Engineer: The target is a UPF0236 family transposase-like protein from Coriobacteriia, possibly one domain of it: MVAAAMRKIAAGVLRRCIERFDAELVGNMPRGWSVHERAVRTLVTLVGGIAFVRTVFRDEFGRRRALADELLGIPPRARVSPGRS

The starting nanobody is: QVQLQESGGGSVQPGGSLTLSCAASGYGYIMLSAGWFRQAPGKENEGVAAIWVKIGVTTYADSVKGRFTISRDNAKDTVYLRMNSLKPEDTAIYYCASNFRRIGTDESDYYWGQGTQVTVSS

Modelled complex:
């Protein structure tokens, strides 16, 4: 009971930290960058499953980039295949 | 009003190095981000490097990764582009662009410099 409550609190803190980081990227983005969409990413972490909303940007070359994911070392979305088990 | 002035351009041989500077002048503004862009004759303007000032995040075009470095002097509102291993394809006019917020407001805008020529030729 205590351990489960602590994991839930930790997951909430992690989610909020990621979302604040993403907001800083959006609010201060350089010229040539734009917001393509905001999308949910789900991860399994040491503190459990988390879901967070972050921005998919369009860079100055038209490439779509989830910059927060890249900077935090989160892999790109899996291809249509099952991914690694 | 914010003004941006680029400097440090010039002519170099292939393999050479240059460092561009972009100095901001004006009171009452905070720099949020900065970037370098370039335009070669007959080509579209392309981004080269960018920096988010507060968090220190940098990004680079694939064609310049490992050769160019963007940085900022914390004591001044000056942004640098250190260019190493220059190639003829790097020949272009280089522009600085920065996003500034007016102190006391939540509004920001983008400002451009006048450009500086970089020429890489044998």
């Amino acid at each position: 009971m205590v351990a489960a409550a602590m994991r839930k609190i930790a997951a909430g803190v992690l989610r909020r930290c990621i979302e604040r980081f993403d907001a800083e990227l959006v609010g201060n983005m350089p010229r040539g960058w734009s917001v393509h969409e905001r999308a949910v990413r789900t991860l399994v972490t040491l503190v459990g499953g988390i879901a967070f909303v972050r921005t998919v940007f369009r860079d100055e070359f038209g490439r779509r980039r989830a910059l927060a994911d890249e900077l935090l070392g989160i892999p790109p979305r899996a291809r249509v295949s099952p991914g690694r088990s | 009003q914010v003004q941006l002035q680029e400097s440090g351009g010039g002519s170099v041989q292939p393999g050479g190095s240059l460092t561009l500077s972009c100095a901001a002048s004006g009171y009452g503004y905070i720099m949020l981000s900065a970037g370098w862009f370039r335009q070669a004759p007959g080509k579209e303007n392309e981004g080269v490097a960018a920096i988010w000032v507060k968090i220190g995040v940098t990004t680079y075009a694939d064609s310049v990764k490992g050769r160019f470095t963007i940085s900022r002097d914390n004591a001044k509102d000056t942004v640098y582009l250190r260019m190493n291993s220059l190639k003829p394809e790097d020949t272009a006019i280089y522009y600085c662009a920065s996003n500034f917020r007016r102190i006391g407001t939540d509004e920001s805008d983008y400002y451009w410099g006048q450009g500086t020529q970089v020429t890489v030729s044998s």

Analyst: All structures and binding changes discussed here are computed predictions, not experimental observations.

Engineer: Numbering sequentially along each chain, the first round makes W52P and T59W in the binder's CDR2. What happens?

Analyst: The starting design has no reliable placement on the target, so Trp52 and Thr59 have no assignable contacts. The pair gives a predicted loss, with placement still uncertain, and the start remains the current lead.

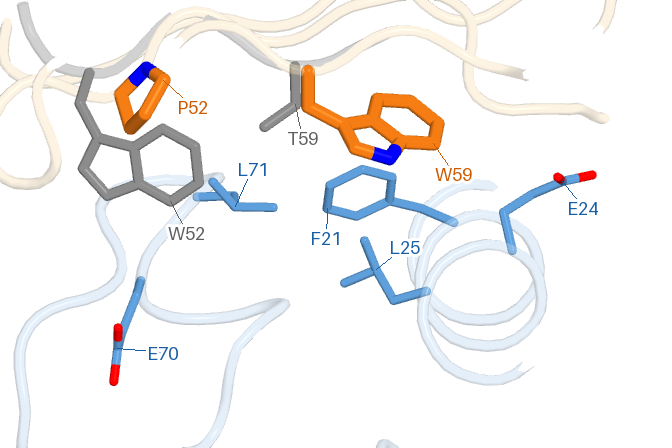
W52P and T59W near target Phe21, Glu24, Leu25, Glu70 and Leu71, with the old binder laid onto the new pose, old side chains gray, new ones orange and target residues blue. Each close-up shows one of several predicted models, with close polar atoms joined by dashes; the text follows the consensus of the predictions, so the two can differ.

Engineer: What about N99G in CDR3?

Analyst: Asn99 has no established partner, and the modelled interface deteriorates. Glycine may loosen the loop, but there is no dependable pose to support an explanation.

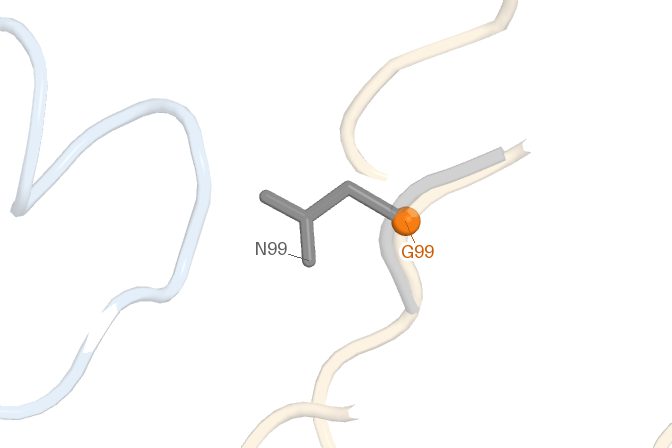
N99G, with the old binder overlaid on the new pose and no target residue close enough to draw.

Engineer: And S33I in CDR1, where the serine's contacts are also unknown?

Analyst: It is expected to reduce affinity. The larger, hydrophobic isoleucine leaves the binding mode unresolved.

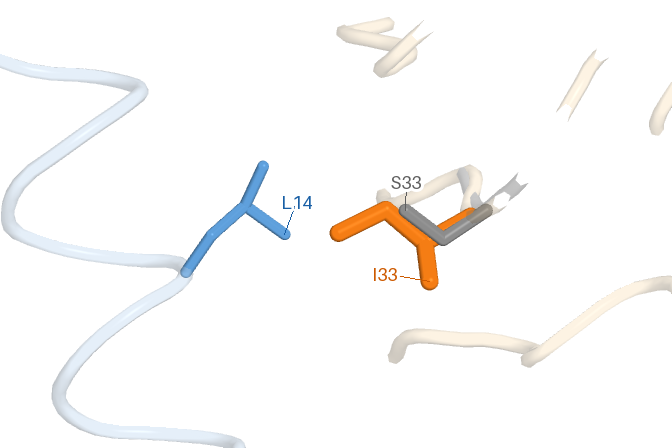
S33I near target Leu14, with the old binder overlaid on the new pose.

Engineer: How does T59R fare, putting a positive charge in CDR2?

Analyst: Thr59's partners are still undefined, and the result is a predicted loss. Arginine cannot be placed reliably either, so the cause is unclear.

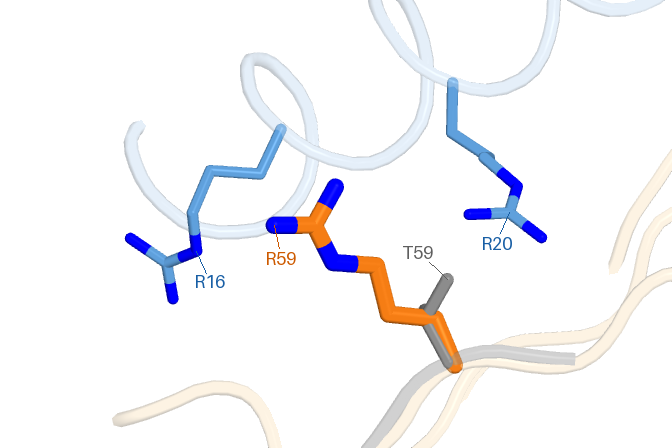
T59R near target Arg16 and Arg20, with the old binder overlaid on the new pose.

Engineer: What does a negative charge do, with S33D?

Analyst: From the same uncertain starting point, the modelled interface deteriorates. No trustworthy contacts emerge for the aspartate.

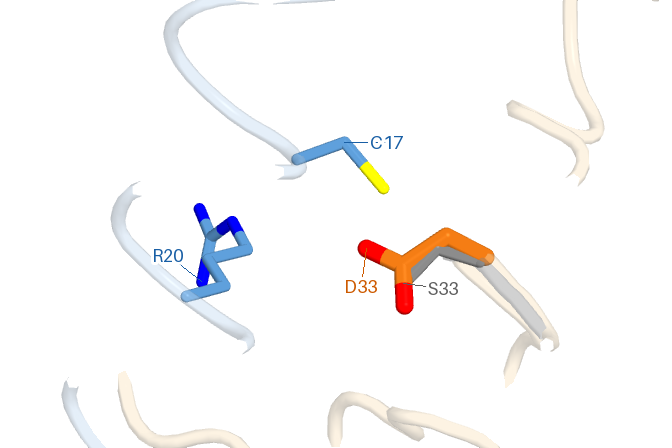
S33D near target Cys17 and Arg20, with the old binder overlaid on the new pose.

Engineer: Y110W enlarges a CDR3 aromatic whose partners are undetermined. What follows?

Analyst: A predicted loss. The binder still has no settled position from which to infer a reason.

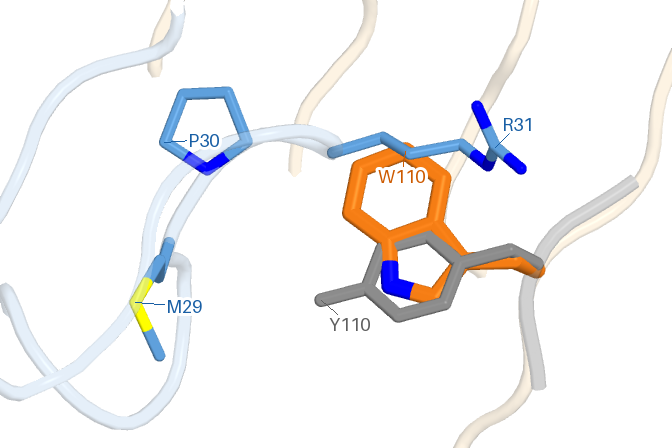
Y110W beside target Met29, Pro30 and Arg31.

Engineer: And A50M in CDR2?

Analyst: Ala50 has no assignable contacts, and lengthening it is expected to reduce affinity. Placement stays doubtful, and none of the substitutions so far is kept.

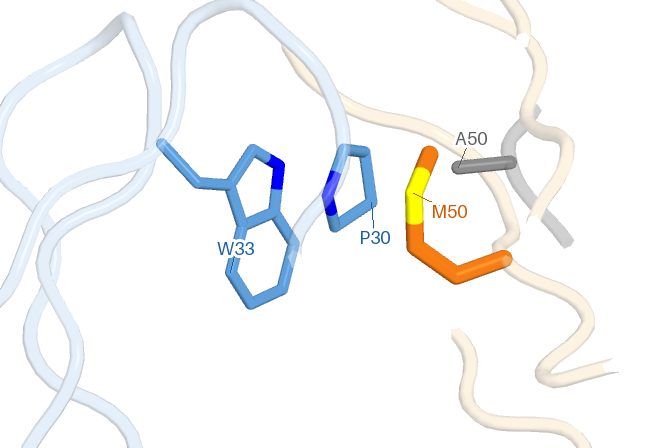
A50M beside target Pro30 and Trp33.

Engineer: What about V57Y, also in CDR2?

Analyst: Val57's contacts are likewise unknown. This round gives a large predicted gain and becomes the current lead. The binder now has a defined pose, in which Tyr57 hydrogen-bonds to target Arg65 and rests against the target's helical Leu67 and Leu71. Tyrosine probably suits this spot because its ring covers hydrophobic surface while its hydroxyl can reach a polar neighbour.

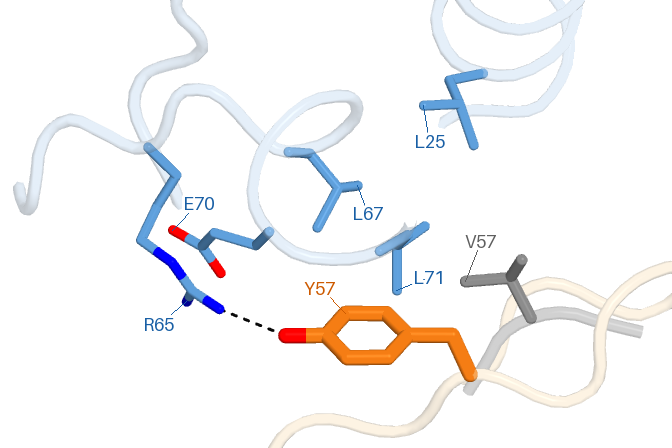
V57Y among target Leu25, Arg65, Leu67, Glu70 and Leu71.

Engineer: Next come W52F and N99L together. What do they replace, and with what result?

Analyst: In the current lead, Trp52 hydrogen-bonds to the backbone of target Leu25 and lies against target Asn28, Met29, Pro30, Trp33 and Leu67. Binder Asn99 hydrogen-bonds to the backbone of target Gly27 and Met29. With both replaced, the modelled interface deteriorates. The binder shifts, putting Phe52 against target Leu14, Ile18 and Leu72, and Leu99 against target Leu14. Neither new side chain can hydrogen-bond, which may leave the earlier pose poorly anchored.

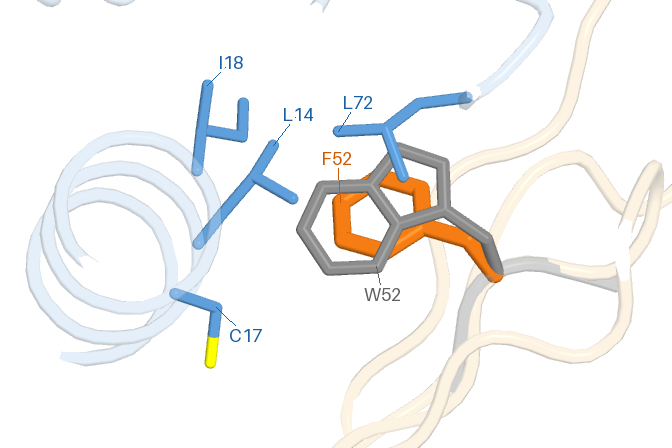
W52F near target Leu14, Cys17, Ile18 and Leu72, with the old binder overlaid on the new pose.

Engineer: How about W52I with T59F?

Analyst: Trp52 has those same contacts, while Thr59 touches target Trp33 and hydrogen-bonds to target Glu60. The pair is expected to reduce affinity and is dropped. The pose changes, with Ile52 meeting target Phe21 and Leu72, and Phe59 meeting target Arg20. Losing the aromatic ring at 52, the hydroxyl at 59, or both could be responsible.

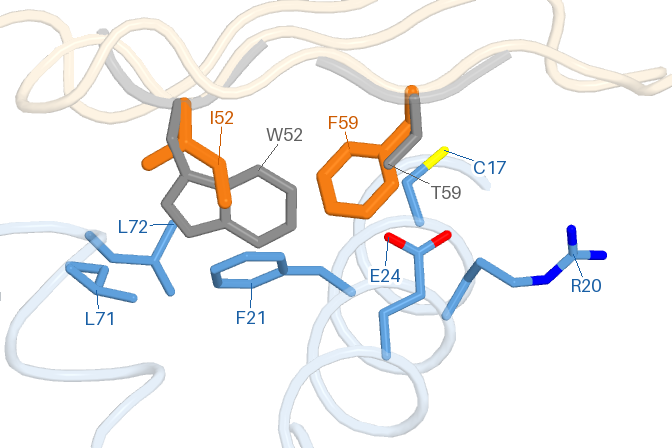
W52I and T59F near target Arg20, Phe21 and Leu72, with the old binder overlaid on the new pose.

Engineer: And W52F with N99K, replacing the tryptophan and asparagine that bond to the target's backbone?

Analyst: The modelled interface improves greatly, and both join V57Y in the current lead. Phe52 gives up tryptophan's hydrogen bond but nestles among target Leu25, Asn28, Met29, Pro30, Trp33 and Leu67. Binder Lys99 hydrogen-bonds to the backbone of target Gly27. Binder Tyr57 also gains contact with target Trp33 and a hydrogen bond to target Glu70.

This design differs from the W52F and N99L variant only at 99, so lysine is favored over leucine there, plausibly because it can donate a hydrogen bond. The gain over the previous lead still belongs to the pair.

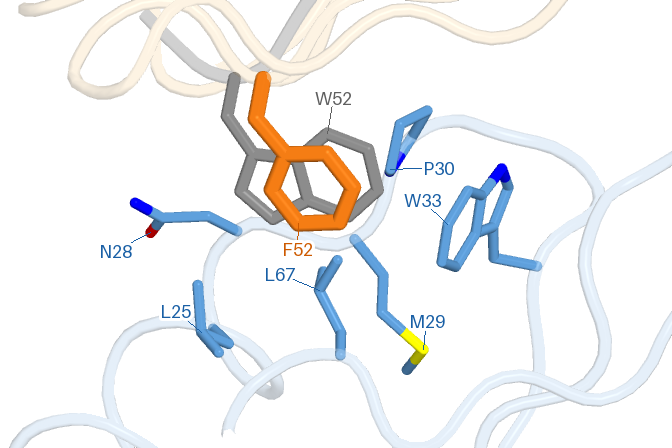
W52F among target Leu25, Asn28, Met29, Pro30, Trp33 and Leu67.

Engineer: What does I103P do in CDR3?

Analyst: Ile103 makes no lasting contact with the target, and predicted binding is essentially unchanged. Proline makes none either, suggesting some tolerance here. The current lead keeps isoleucine.

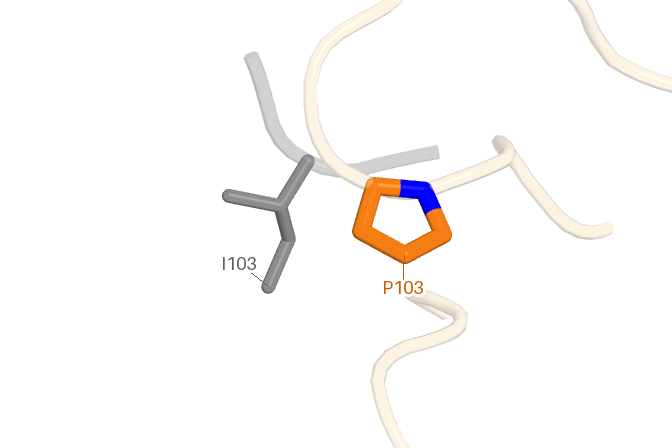
I103P, with no target residue close enough to draw.

Engineer: What about L32I in CDR1 together with F52L?

Analyst: Leu32 leans on target Asn28, and Phe52 sits in the patch around target Pro30 and Trp33. The predicted loss is large, and the binder can no longer be placed with confidence. Leucine may fill that patch less well than a flat ring, or isoleucine's branching may fit poorly at 32. This round cannot separate the two.

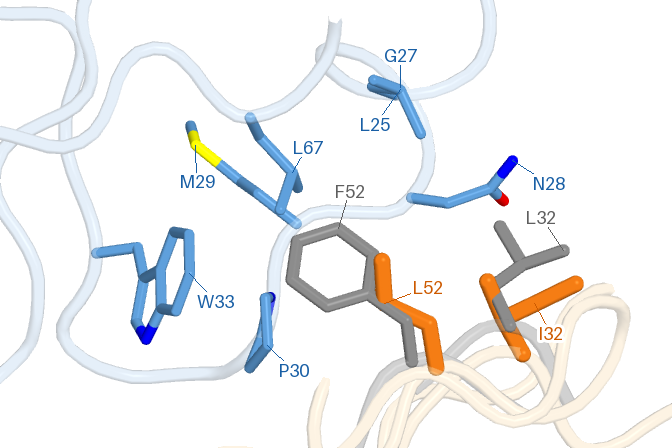
L32I and F52L near target Leu25, Asn28, Pro30, Trp33 and Leu67.

Engineer: And K54R in CDR2?

Analyst: Lys54 forms a salt bridge with target Glu24. The modelled interface holds about level, and lysine stays. Arginine makes the same bridge, so the positive charge probably matters more than which residue supplies it.

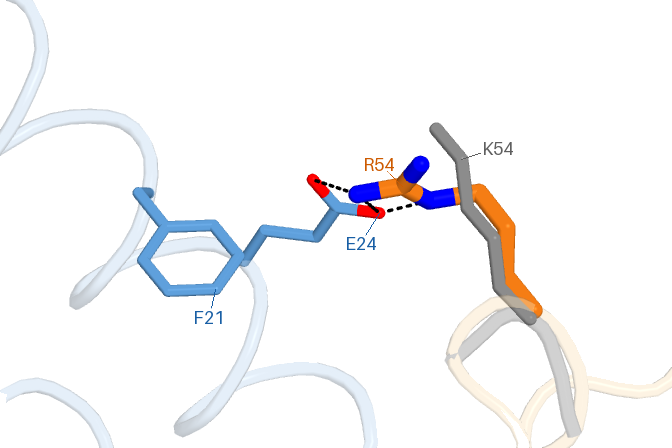
K54R beside target Phe21 and Glu24.

Engineer: How does Y110G fare?

Analyst: Tyr110 now hydrogen-bonds to the backbone of target Met29 and lies along target Pro30 and Arg31. Removing its side chain is expected to reduce affinity. Glycine makes no persistent contact, and although binder Lys99 picks up a bond to the Met29 backbone, that apparently does not make up for the tyrosine.

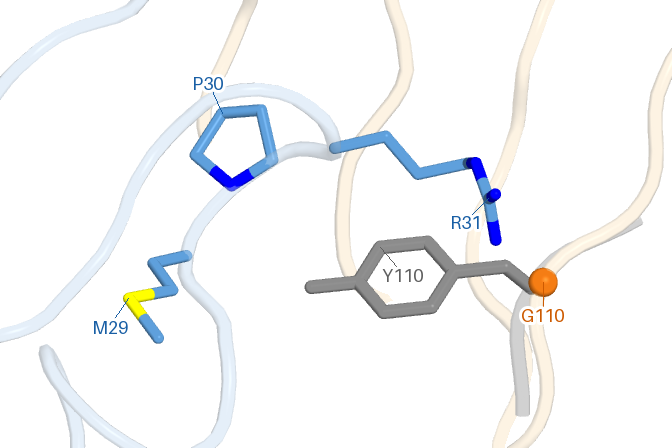
Y110G beside target Met29, Pro30 and Arg31.

Engineer: What about F100L in CDR3?

Analyst: Phe100 does not consistently touch the target. The substitution brings a predicted gain and is carried into the current lead. Leu100 has no consistent partner either, so the contacts do not explain the result.

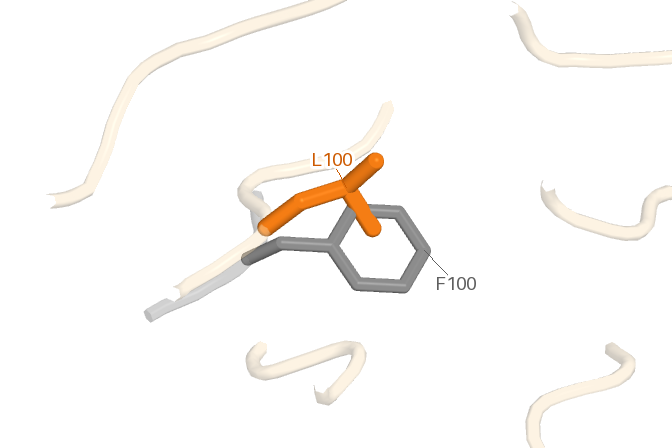
F100L, with no target residue near enough to show.

Engineer: What happens with S33T?

Analyst: Binder Ser33 now hydrogen-bonds to the backbone of target Asn28 and Met29 and touches target Pro30. The modelled interface deteriorates sharply, leaving no dependable pose. Threonine retains a hydroxyl, so its extra methyl group probably crowds a close fit against the target's backbone.

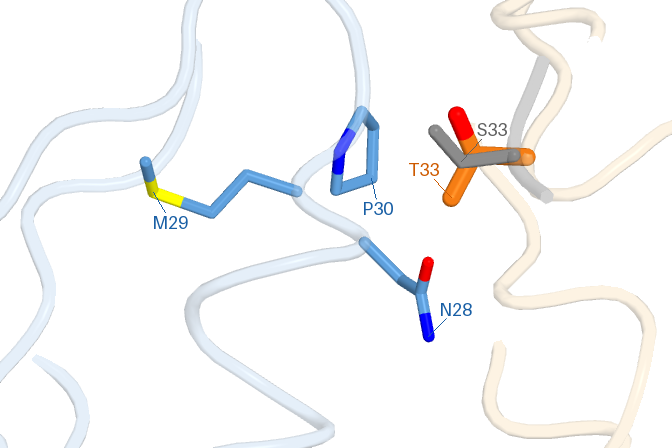
S33T beside target Asn28, Met29 and Pro30.

Engineer: And S33A, at that same backbone-bonding serine?

Analyst: A predicted loss, though smaller than with threonine. Ala33 still touches target Pro30, but the hydrogen bonds are gone. Together, these rounds suggest that small size preserves the fit and serine's hydroxyl adds to it.

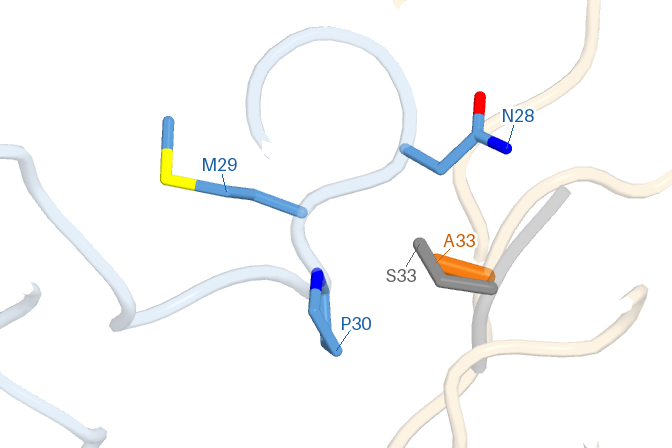
S33A beside target Asn28, Met29 and Pro30.

Engineer: What comes of Y57L with Y110F?

Analyst: Tyr57 contacts target Trp33, Leu67, Glu70 and Leu71, and hydrogen-bonds to target Arg65 and Glu70. Tyr110 bonds to the target's Met29 backbone and covers its Pro30 and Arg31. The pair is expected to reduce affinity greatly. Leu57 retains only target Leu67 and Leu71, while Phe110 keeps the packing but loses the hydrogen bond. Binder Ala97 also loses contact with target Arg31. Hydrophobic contact alone seems insufficient, though neither substitution can be singled out.

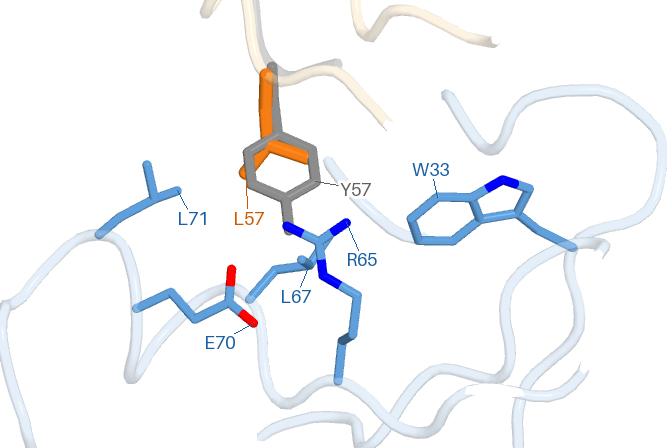
Y57L among target Trp33, Arg65, Leu67, Glu70 and Leu71.

Engineer: Which design is best overall?

Analyst: The one carrying W52F, V57Y, N99K and F100L, with a confidently modelled interface and a large predicted gain over the start: QVQLQESGGGSVQPGGSLTLSCAASGYGYIMLSAGWFRQAPGKENEGVAAIFVKIGYTTYADSVKGRFTISRDNAKDTVYLRMNSLKPEDTAIYYCASKLRRIGTDESDYYWGQGTQVTVSS

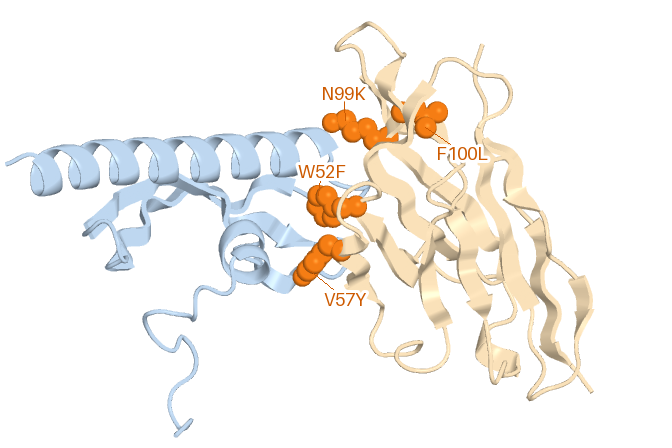
The whole final complex, with the target pale blue, the binder pale orange and the side chains that differ from the start as orange spheres.

Engineer: What does this target want from a binder?

Analyst: The predictions favor aromatic packing combined with hydrogen bonds to the target's backbone from Gly27 to Met29. On the binder, that means phenylalanine at 52 against target Pro30 and Trp33, a small serine at 33, a donor such as lysine at 99, and tyrosine at 110. Tyrosine at 57 covers target Leu67 and Leu71 while bonding to target Arg65 and Glu70.

Around this core, a positive charge at 54 pairs with target Glu24, binder Thr59 bonds to target Glu60, and binder Asp62 forms a salt bridge with target Arg63. The binder's Phe37, Ala97 and Trp112 flank target Arg31. Leucine is preferred to phenylalanine at 100, for no evident reason.

The predictions argue against enlarging binder Ser33 or removing its hydroxyl, stripping the side chain from 110, and putting leucine at 99. They also disfavor aliphatic residues at 52 and replacing the tyrosines at 57 and 110 with purely hydrophobic side chains, although that evidence comes from paired substitutions.